# A nanobody against a helical surface of Cas2

The nanobody followed here covers a helical surface of the CRISPR-associated endoribonuclease Cas2 from Thermoprotei. Acidic side chains lie toward one end, arginines toward the other, and leucines between them.

Target sequence: MFLITNIIKVKSIKNIVKKYLVVYDITDDKVRLKVSSILKDSGGTRIQYSAFILEVDEDILNEILLRIRRIIGSEKGKVVAIPLCKRDYERMITILHNYYLPREDEVVI

Starting nanobody: QVQLQESGGGLVQAGSSLRLACAATGSSISSYAMGWYRQAPGKQRGMVAIIFRTGGTFYADSVKGRFTISRDNAKNTVYLQMNSLKPEDTATYYCHAERLRAGGIVFGGEEYWGQGTQVTVSS

Folding the sequences together gives this model.
Amino acid sequence: MFLITNIIKVKSIKNIVKKYLVVYDITDDKVRLKVSSILKDSGGTRIQYSAFILEVDEDILNEILLRIRRIIGSEKGKVVAIPLCKRDYERMITILHNYYLPREDEVVI
Amino acid sequence: QVQLQESGGGLVQAGSSLRLACAATGSSISSYAMGWYRQAPGKQRGMVAIIFRTGGTFYADSVKGRFTISRDNAKNTVYLQMNSLKPEDTATYYCHAERLRAGGIVFGGEEYWGQGTQVTVSS
């Protein structure tokens, strides 16, 4: 009884879905487009040209980041992933002024 | 530290199958993304297949449907089943392990390579 409960508890903590802010700065346009496609295809929500919110567990986040690493290869770039708790995400402050996110088929420069 | 040793390479006829194995020592592979890469003479080393710690896989277009990567964490071993081999699959095949470090900026990360095993596919 106790051992089974502890195993389930540990698995739940490790497999908890979290929000991650993923931001990137990638010089090559073709590589940058591929990275945004991976994030979009992973169910990410674009919040700026080079910023996405992912809702995944840590293992899936690790896979996504490693896929991105392979796409970047030897090109110049930086990617940052920051876990966000629910409270901090809900307190996000956004200012919009004549701002339009790219359409699905638009190249982000 | 992880040490990787490939095996199962050889000379085969086109249309044949081979199974490569990569035995790891030094640490468990359970926390690593494992992969196979290949390099033909005069070419750059290219990705063939990756298996993530989730079990998710990623394949080069040239091998999709013909090659299957798998992992056995209990045996600390990764496999590449290569079916319907073609002469253009001729290369040295390298096992690769990589892991992102927690808690910071990722620069290059942690990665290890095997010494390679030769696969030659004749017409």

All structures and binding effects are computed estimates that only experiments could confirm. Numbering runs sequentially along each chain, without an antibody scheme. Each round makes substitutions in the current lead, initially the starting nanobody, and compares the variant with it.

## CDR2 and the acidic end

Round 1 makes R53K in CDR2, where arginine forms a salt bridge with the target's Asp59 and rests against its Asn62. The variant is predicted to bind better and becomes the current lead. Lysine keeps the bridge and now lies against Asp59 instead, so its slimmer tip may fit this spot more comfortably.

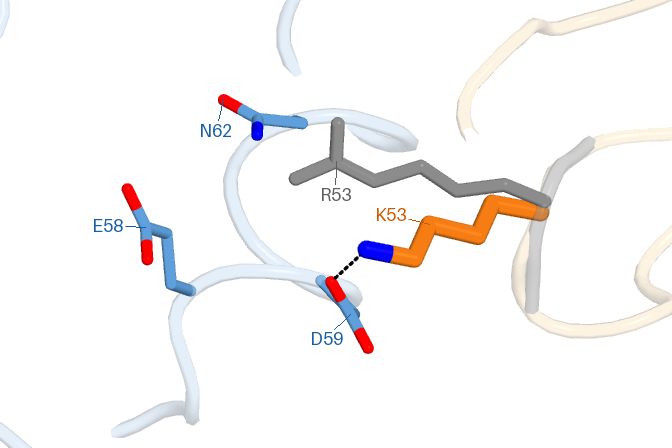
R53K beside the target's Glu58, Asp59 and Asn62, with the old side chain gray, the new one orange and target residues blue. Dashes in these pictures mark polar contacts in a single prediction; the description keeps to bonds found in a majority of the models.

Round 2 tries G56S at a CDR2 glycine that grazes the target's Glu63 and Arg67. The current lead is expected to remain the better binder. Serine donates a hydrogen bond to Glu63, but the nanobody's Thr57 loses its backbone hydrogen bond to Arg67, possibly an unfavorable trade.

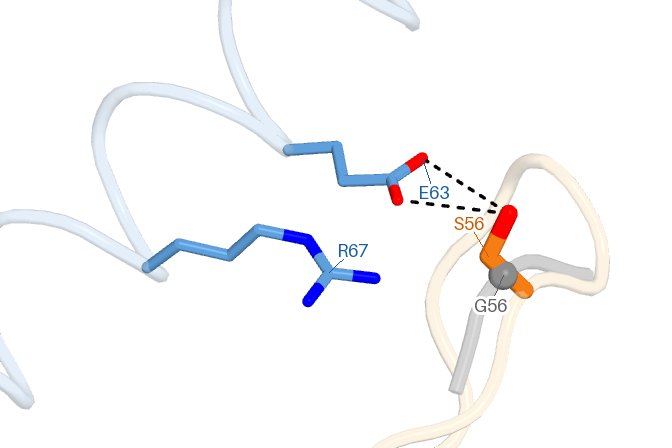
G56S with the target's Glu63 and Arg67.

## CDR3 and the middle of the site

Round 3 makes F107N in CDR3, where phenylalanine has no lasting contact with Cas2. Predicted binding is essentially unchanged, and the lead stays. The small, polar asparagine finds no partner either.

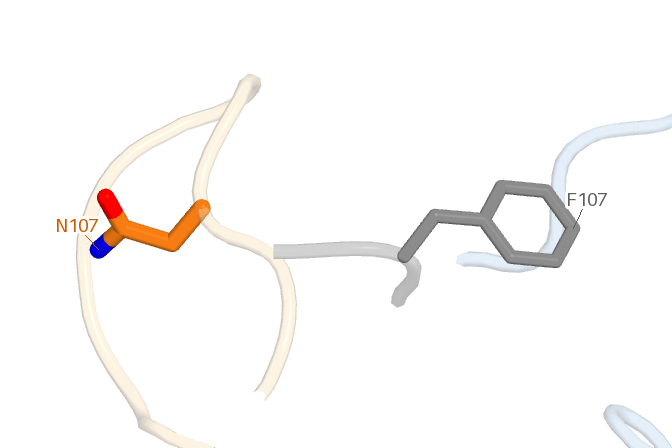
F107N, with the old binder superposed on the new pose and no target residue close enough to draw.

Round 4 enlarges that same unengaged phenylalanine with F107W. Modelled binding stays about level, so tryptophan is not kept. It also makes no consistent contact, suggesting that side-chain size matters little here.

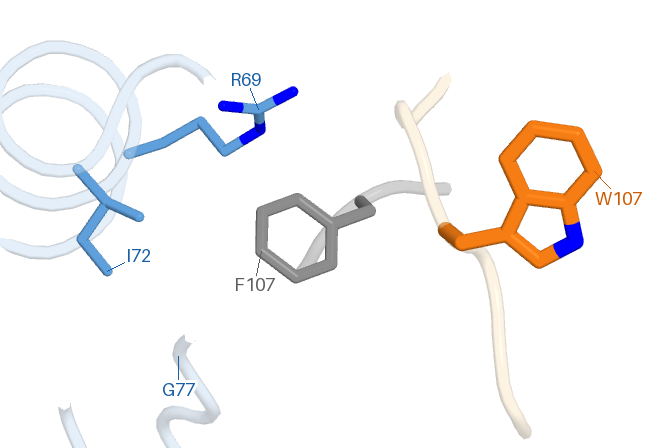
F107W with the target's Arg69, Ile72 and Gly77.

Round 5 makes E98Y in CDR3. The glutamate lies against the target's Leu66 and forms salt bridges with its Arg69 and Arg70. The variant is predicted to bind far worse and is dropped. No reliable pose emerges, but a bulky, neutral ring is plausibly a poor replacement for a carboxylate facing arginines.

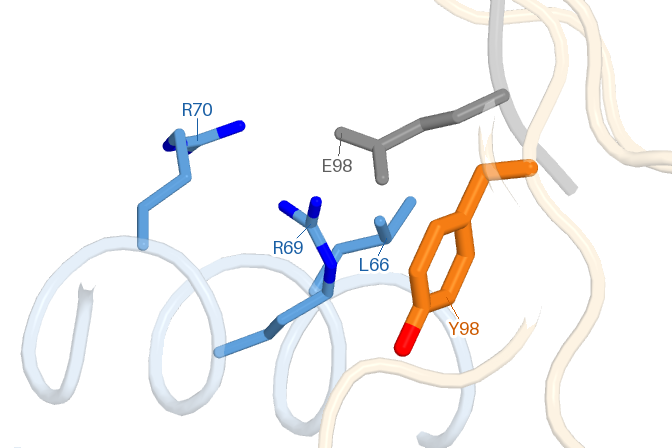
E98Y with the target's Leu66, Arg69 and Arg70.

## CDR2 and the arginine end

Round 6 combines F52W, G56I, E98D and V106I. In CDR2, Phe52 covers the target's Glu63, Leu66 and Arg67, while Gly56 skims the surface. In CDR3, Glu98 holds its arginine pair and Val106 has no steady partner. The current lead is expected to be by far the better binder. The variant has no dependable pose, so crowding by the larger CDR2 side chains is only a guess.

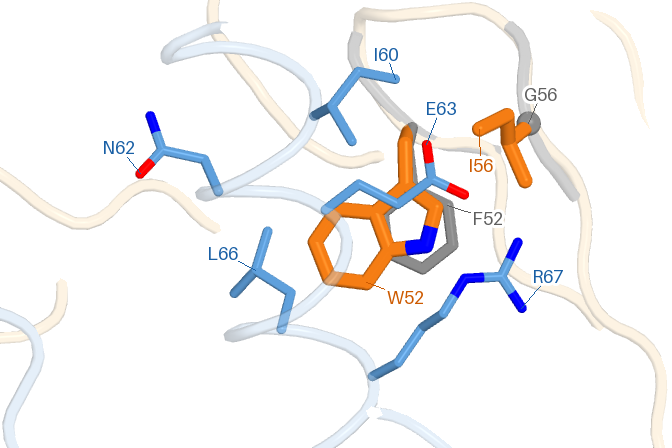
F52W and G56I, superposed on the earlier pose, with the target's Ile60, Asn62, Glu63, Leu66 and Arg67.

Round 7 tries F52Y, T57V and L100K. Alongside the Phe52 ring, these alter Thr57, with its backbone bond to the target's Arg67, and CDR3's Leu100, which nestles against the target's Leu65 and Leu66. Predicted binding is severely impaired, and the lead stays. The pose is uncertain. Placing a charge against two leucines could be costly, though L100K is not tested alone.

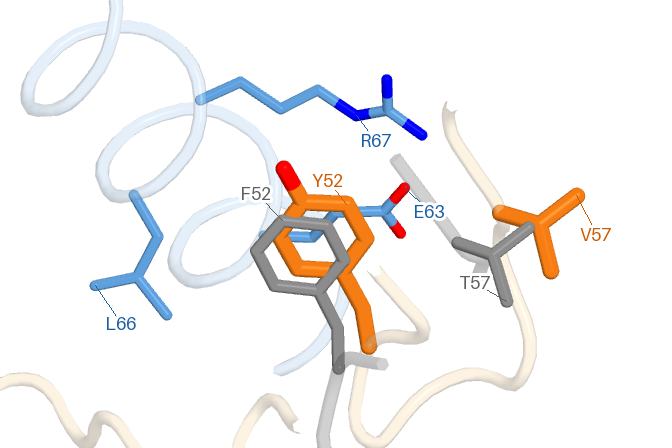
F52Y and T57V with the target's Glu63, Leu66 and Arg67.

Round 8 makes I50A, trimming a CDR2 isoleucine that leans on the target's Arg70. Modelled binding deteriorates, so isoleucine stays. Alanine hardly reaches Arg70, and although the nanobody's framework Met47 now touches it, that apparently does not replace the lost nonpolar contact.

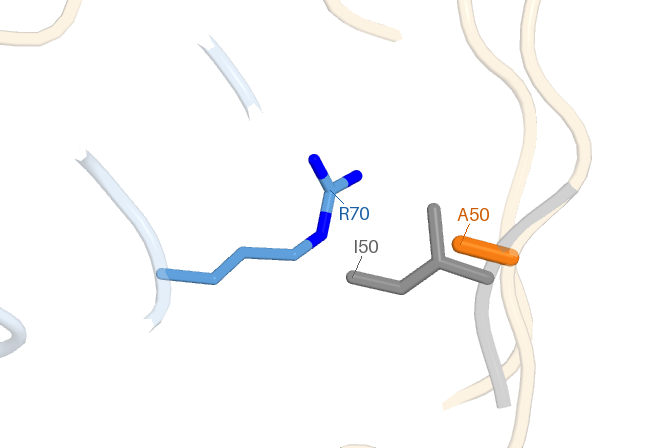
I50A beside the target's Arg70.

Round 9 combines F52M, K53H, G56S and F107M, replacing the ring over the target's Leu66, the lysine paired with its Asp59, the lightly touching glycine and the unengaged CDR3 phenylalanine. The variant is predicted to bind far worse and is set aside.

Met52 misses the target's Arg67. His53 touches its Asp59, Asn62 and Glu63 and bonds to the Asp59 backbone, but forms no salt bridge. Ser56 again bonds to Glu63, and Met107 stays free. The nanobody also loses Thr54's contact with the target's Ile60 and Thr57's backbone bond. These losses may add up.

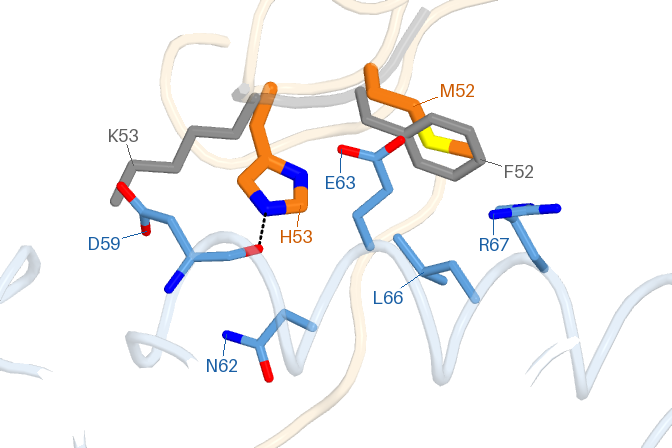
F52M and K53H with the target's Asp59, Asn62, Glu63, Leu66 and Arg67.

Round 10 makes F52Y, F58E and F107N. Phe52 covers its usual patch, CDR2's Phe58 only brushes the target's Arg67, Arg70 and Ile71, and Phe107 is unengaged. The current lead is predicted to be outperformed, and all three substitutions carry forward.

Tyr52 keeps the ring contacts and adds a hydrogen bond to the target's Arg70, while Glu58 forms salt bridges with Arg67 and Arg70. Thr57's backbone bond disappears, and Asn107 remains free. Since F107N alone was neutral, the CDR2 pair probably supplies the gain, in unknown shares.

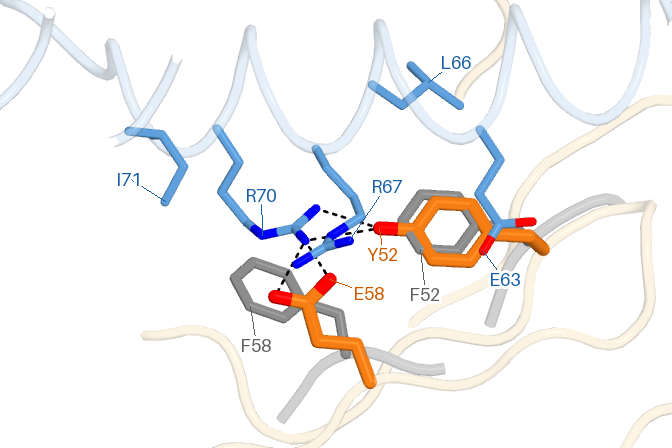
F52Y and F58E with the target's Glu63, Leu66, Arg67, Arg70 and Ile71.

Round 11 tries Y52F, K53R, E58Y and L100A. The old side chains provide, respectively, a hydrogen bond to the target's Arg70, a bridge to its Asp59, bridges to its Arg67 and Arg70, and contact with its leucines. Computed binding is badly impaired, and the lead stays. No trustworthy pose is found; removing a hydroxyl, a charge and nonpolar bulk together may be too much.

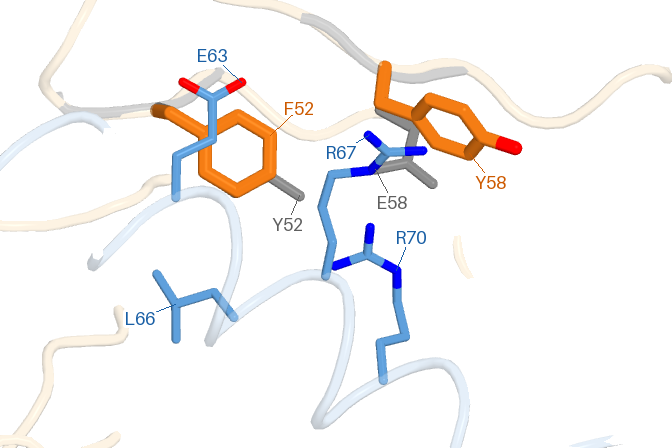
Y52F and E58Y, superposed on the earlier pose, with the target's Glu63, Leu66, Arg67 and Arg70.

## The CDR loops across the helical face

Round 12 makes G104A at a CDR3 glycine with no persistent target contact. Predicted binding remains about the same, and the lead is unchanged. The added methyl group likewise finds nothing to hold.

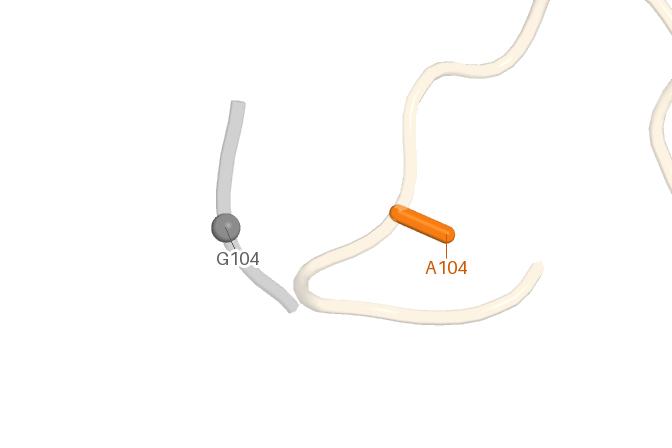
G104A, with the old binder superposed on the new pose and no target residue near enough to draw.

Round 13 tries Y52E, replacing the tyrosine that covers the target's Glu63, Leu66 and Arg67 and bonds to its Arg70. The variant is predicted to bind worse and is not kept.

Glutamate bridges to Arg70 but leaves Leu66 and Arg67 and sits near the like-charged Glu63. The nanobody's Glu110 and Glu111 gain interactions with the target's Arg69, while its Glu58 loses the Arg70 bridge and its Lys53 and Thr54 lose some packing. Repulsion and the missing ring probably outweigh the gains.

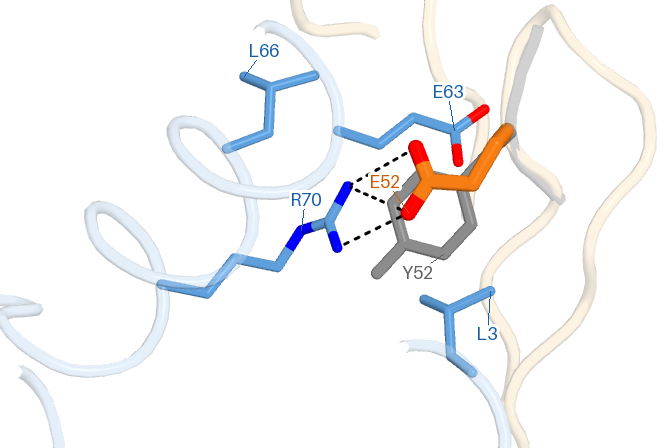
Y52E, with the old binder superposed on the new pose, and the target's Leu3, Glu63, Leu66 and Arg70.

Round 14 replaces the same tyrosine with a smaller ring, Y52H. The current lead is expected to remain the better binder. Histidine touches the target's Glu63 and Leu66 but loses Arg67 and the Arg70 bond, although the nanobody's Glu58 now presses against Arg67. A six-membered ring seems to span this patch better.

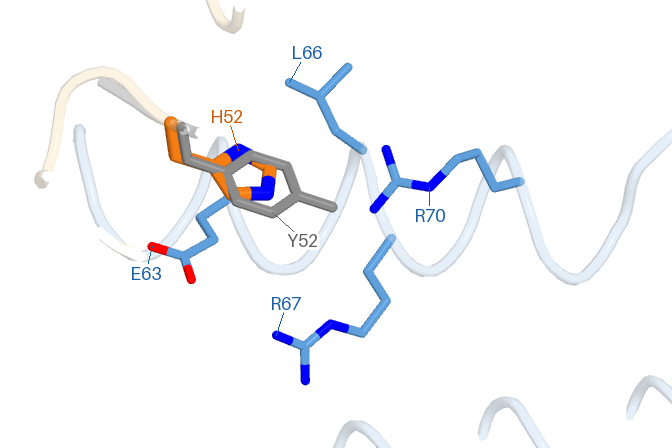
Y52H with the target's Glu63, Leu66, Arg67 and Arg70.

Round 15 combines I50E, T54W, E98D and I105W. Ile50 leans on the target's Arg70, and CDR2's Thr54 touches its Asp59 and Ile60 and bonds to its Glu63. Glu98 contacts the target's Leu66 and Arg69, while CDR3's Ile105 grazes its Lys78. Predicted binding is greatly impaired, and the lead stays.

Trp54 and Asp98 preserve their predecessors' contacts, but Glu50 scarcely meets Arg70, Trp105 has no steady partner, and Lys53 no longer lies against Asp59. The loss at position 50 echoes I50A, though the contacts do not explain so large a drop.

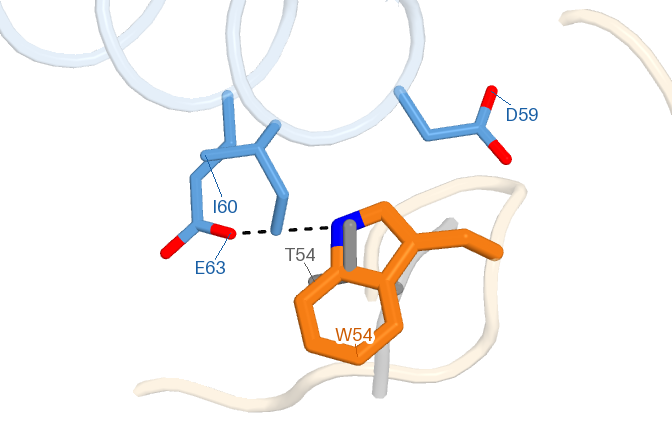
T54W with the target's Asp59, Ile60 and Glu63.

Round 16 makes G56S, E58D, G104A and E110D. Gly56 skims the target's Glu63, the nanobody's Glu58 bridges to Arg67 and Arg70, and CDR3's Gly104 and Glu110 have no lasting contacts. Modelled binding improves, and the variant becomes the current lead.

Ser56 bonds to the target's Glu63, the shorter Asp58 keeps both bridges, and Ala104 and Asp110 stay unengaged. Serine may be affordable now because the Thr57 bond it previously cost is already gone, but no substitution can be credited individually.

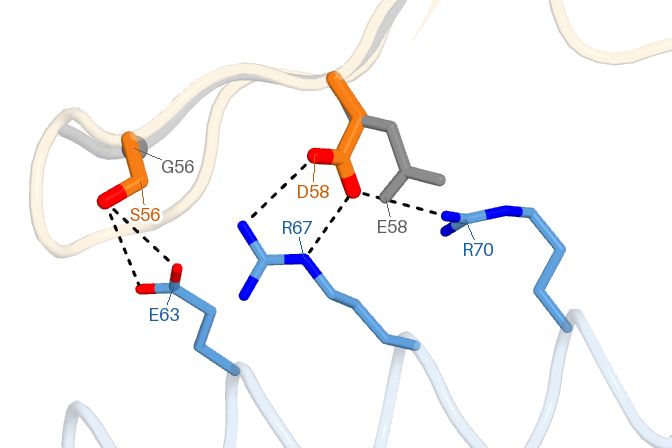
E58D and G56S with the target's Glu63, Arg67 and Arg70.

## What this surface asks of a binder

The best design overall comes from round 16 and is predicted to bind far better than the start, with a confidently modelled interface. It carries F52Y, R53K, G56S, F58D, G104A, F107N and E110D.

Final nanobody: QVQLQESGGGLVQAGSSLRLACAATGSSISSYAMGWYRQAPGKQRGMVAIIYKTGSTDYADSVKGRFTISRDNAKNTVYLQMNSLKPEDTATYYCHAERLRAGAIVNGGDEYWGQGTQVTVSS

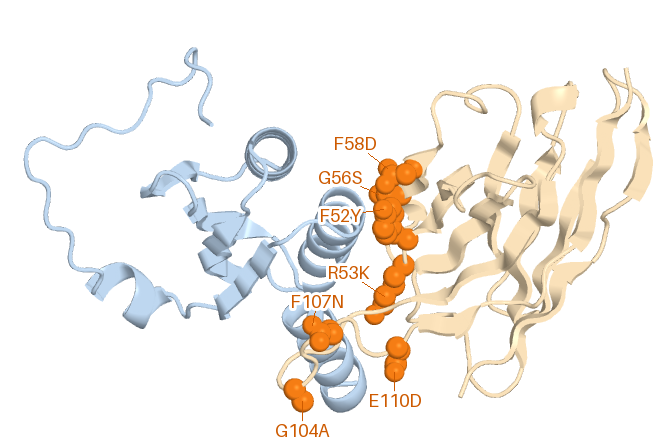
The final complex, with the target pale blue, the binder pale orange and side chains that differ from the start as orange spheres.

The predictions favor matching charges at both ends of the site: the nanobody's Lys53 against the target's Asp59, an acid at 58 against Arg67 and Arg70, and Glu98 against Arg69. Between them, they favor Tyr52 covering the target's Leu66 and bonding to Arg70, Leu100 on the target's leucine pair, and Ile50 supporting Arg70. The hydroxyl-bearing Thr54 and Ser56 address the target's Glu63, though serine's value appears to depend on context.

The predictions argue against shrinking Ile50, putting glutamate or histidine at 52, or replacing Glu98 with tyrosine. Positions 104 and 107 tolerate the single substitutions tried but offer no evident gain. A new hydrogen bond or salt bridge is best weighed against the contacts its neighbors give up.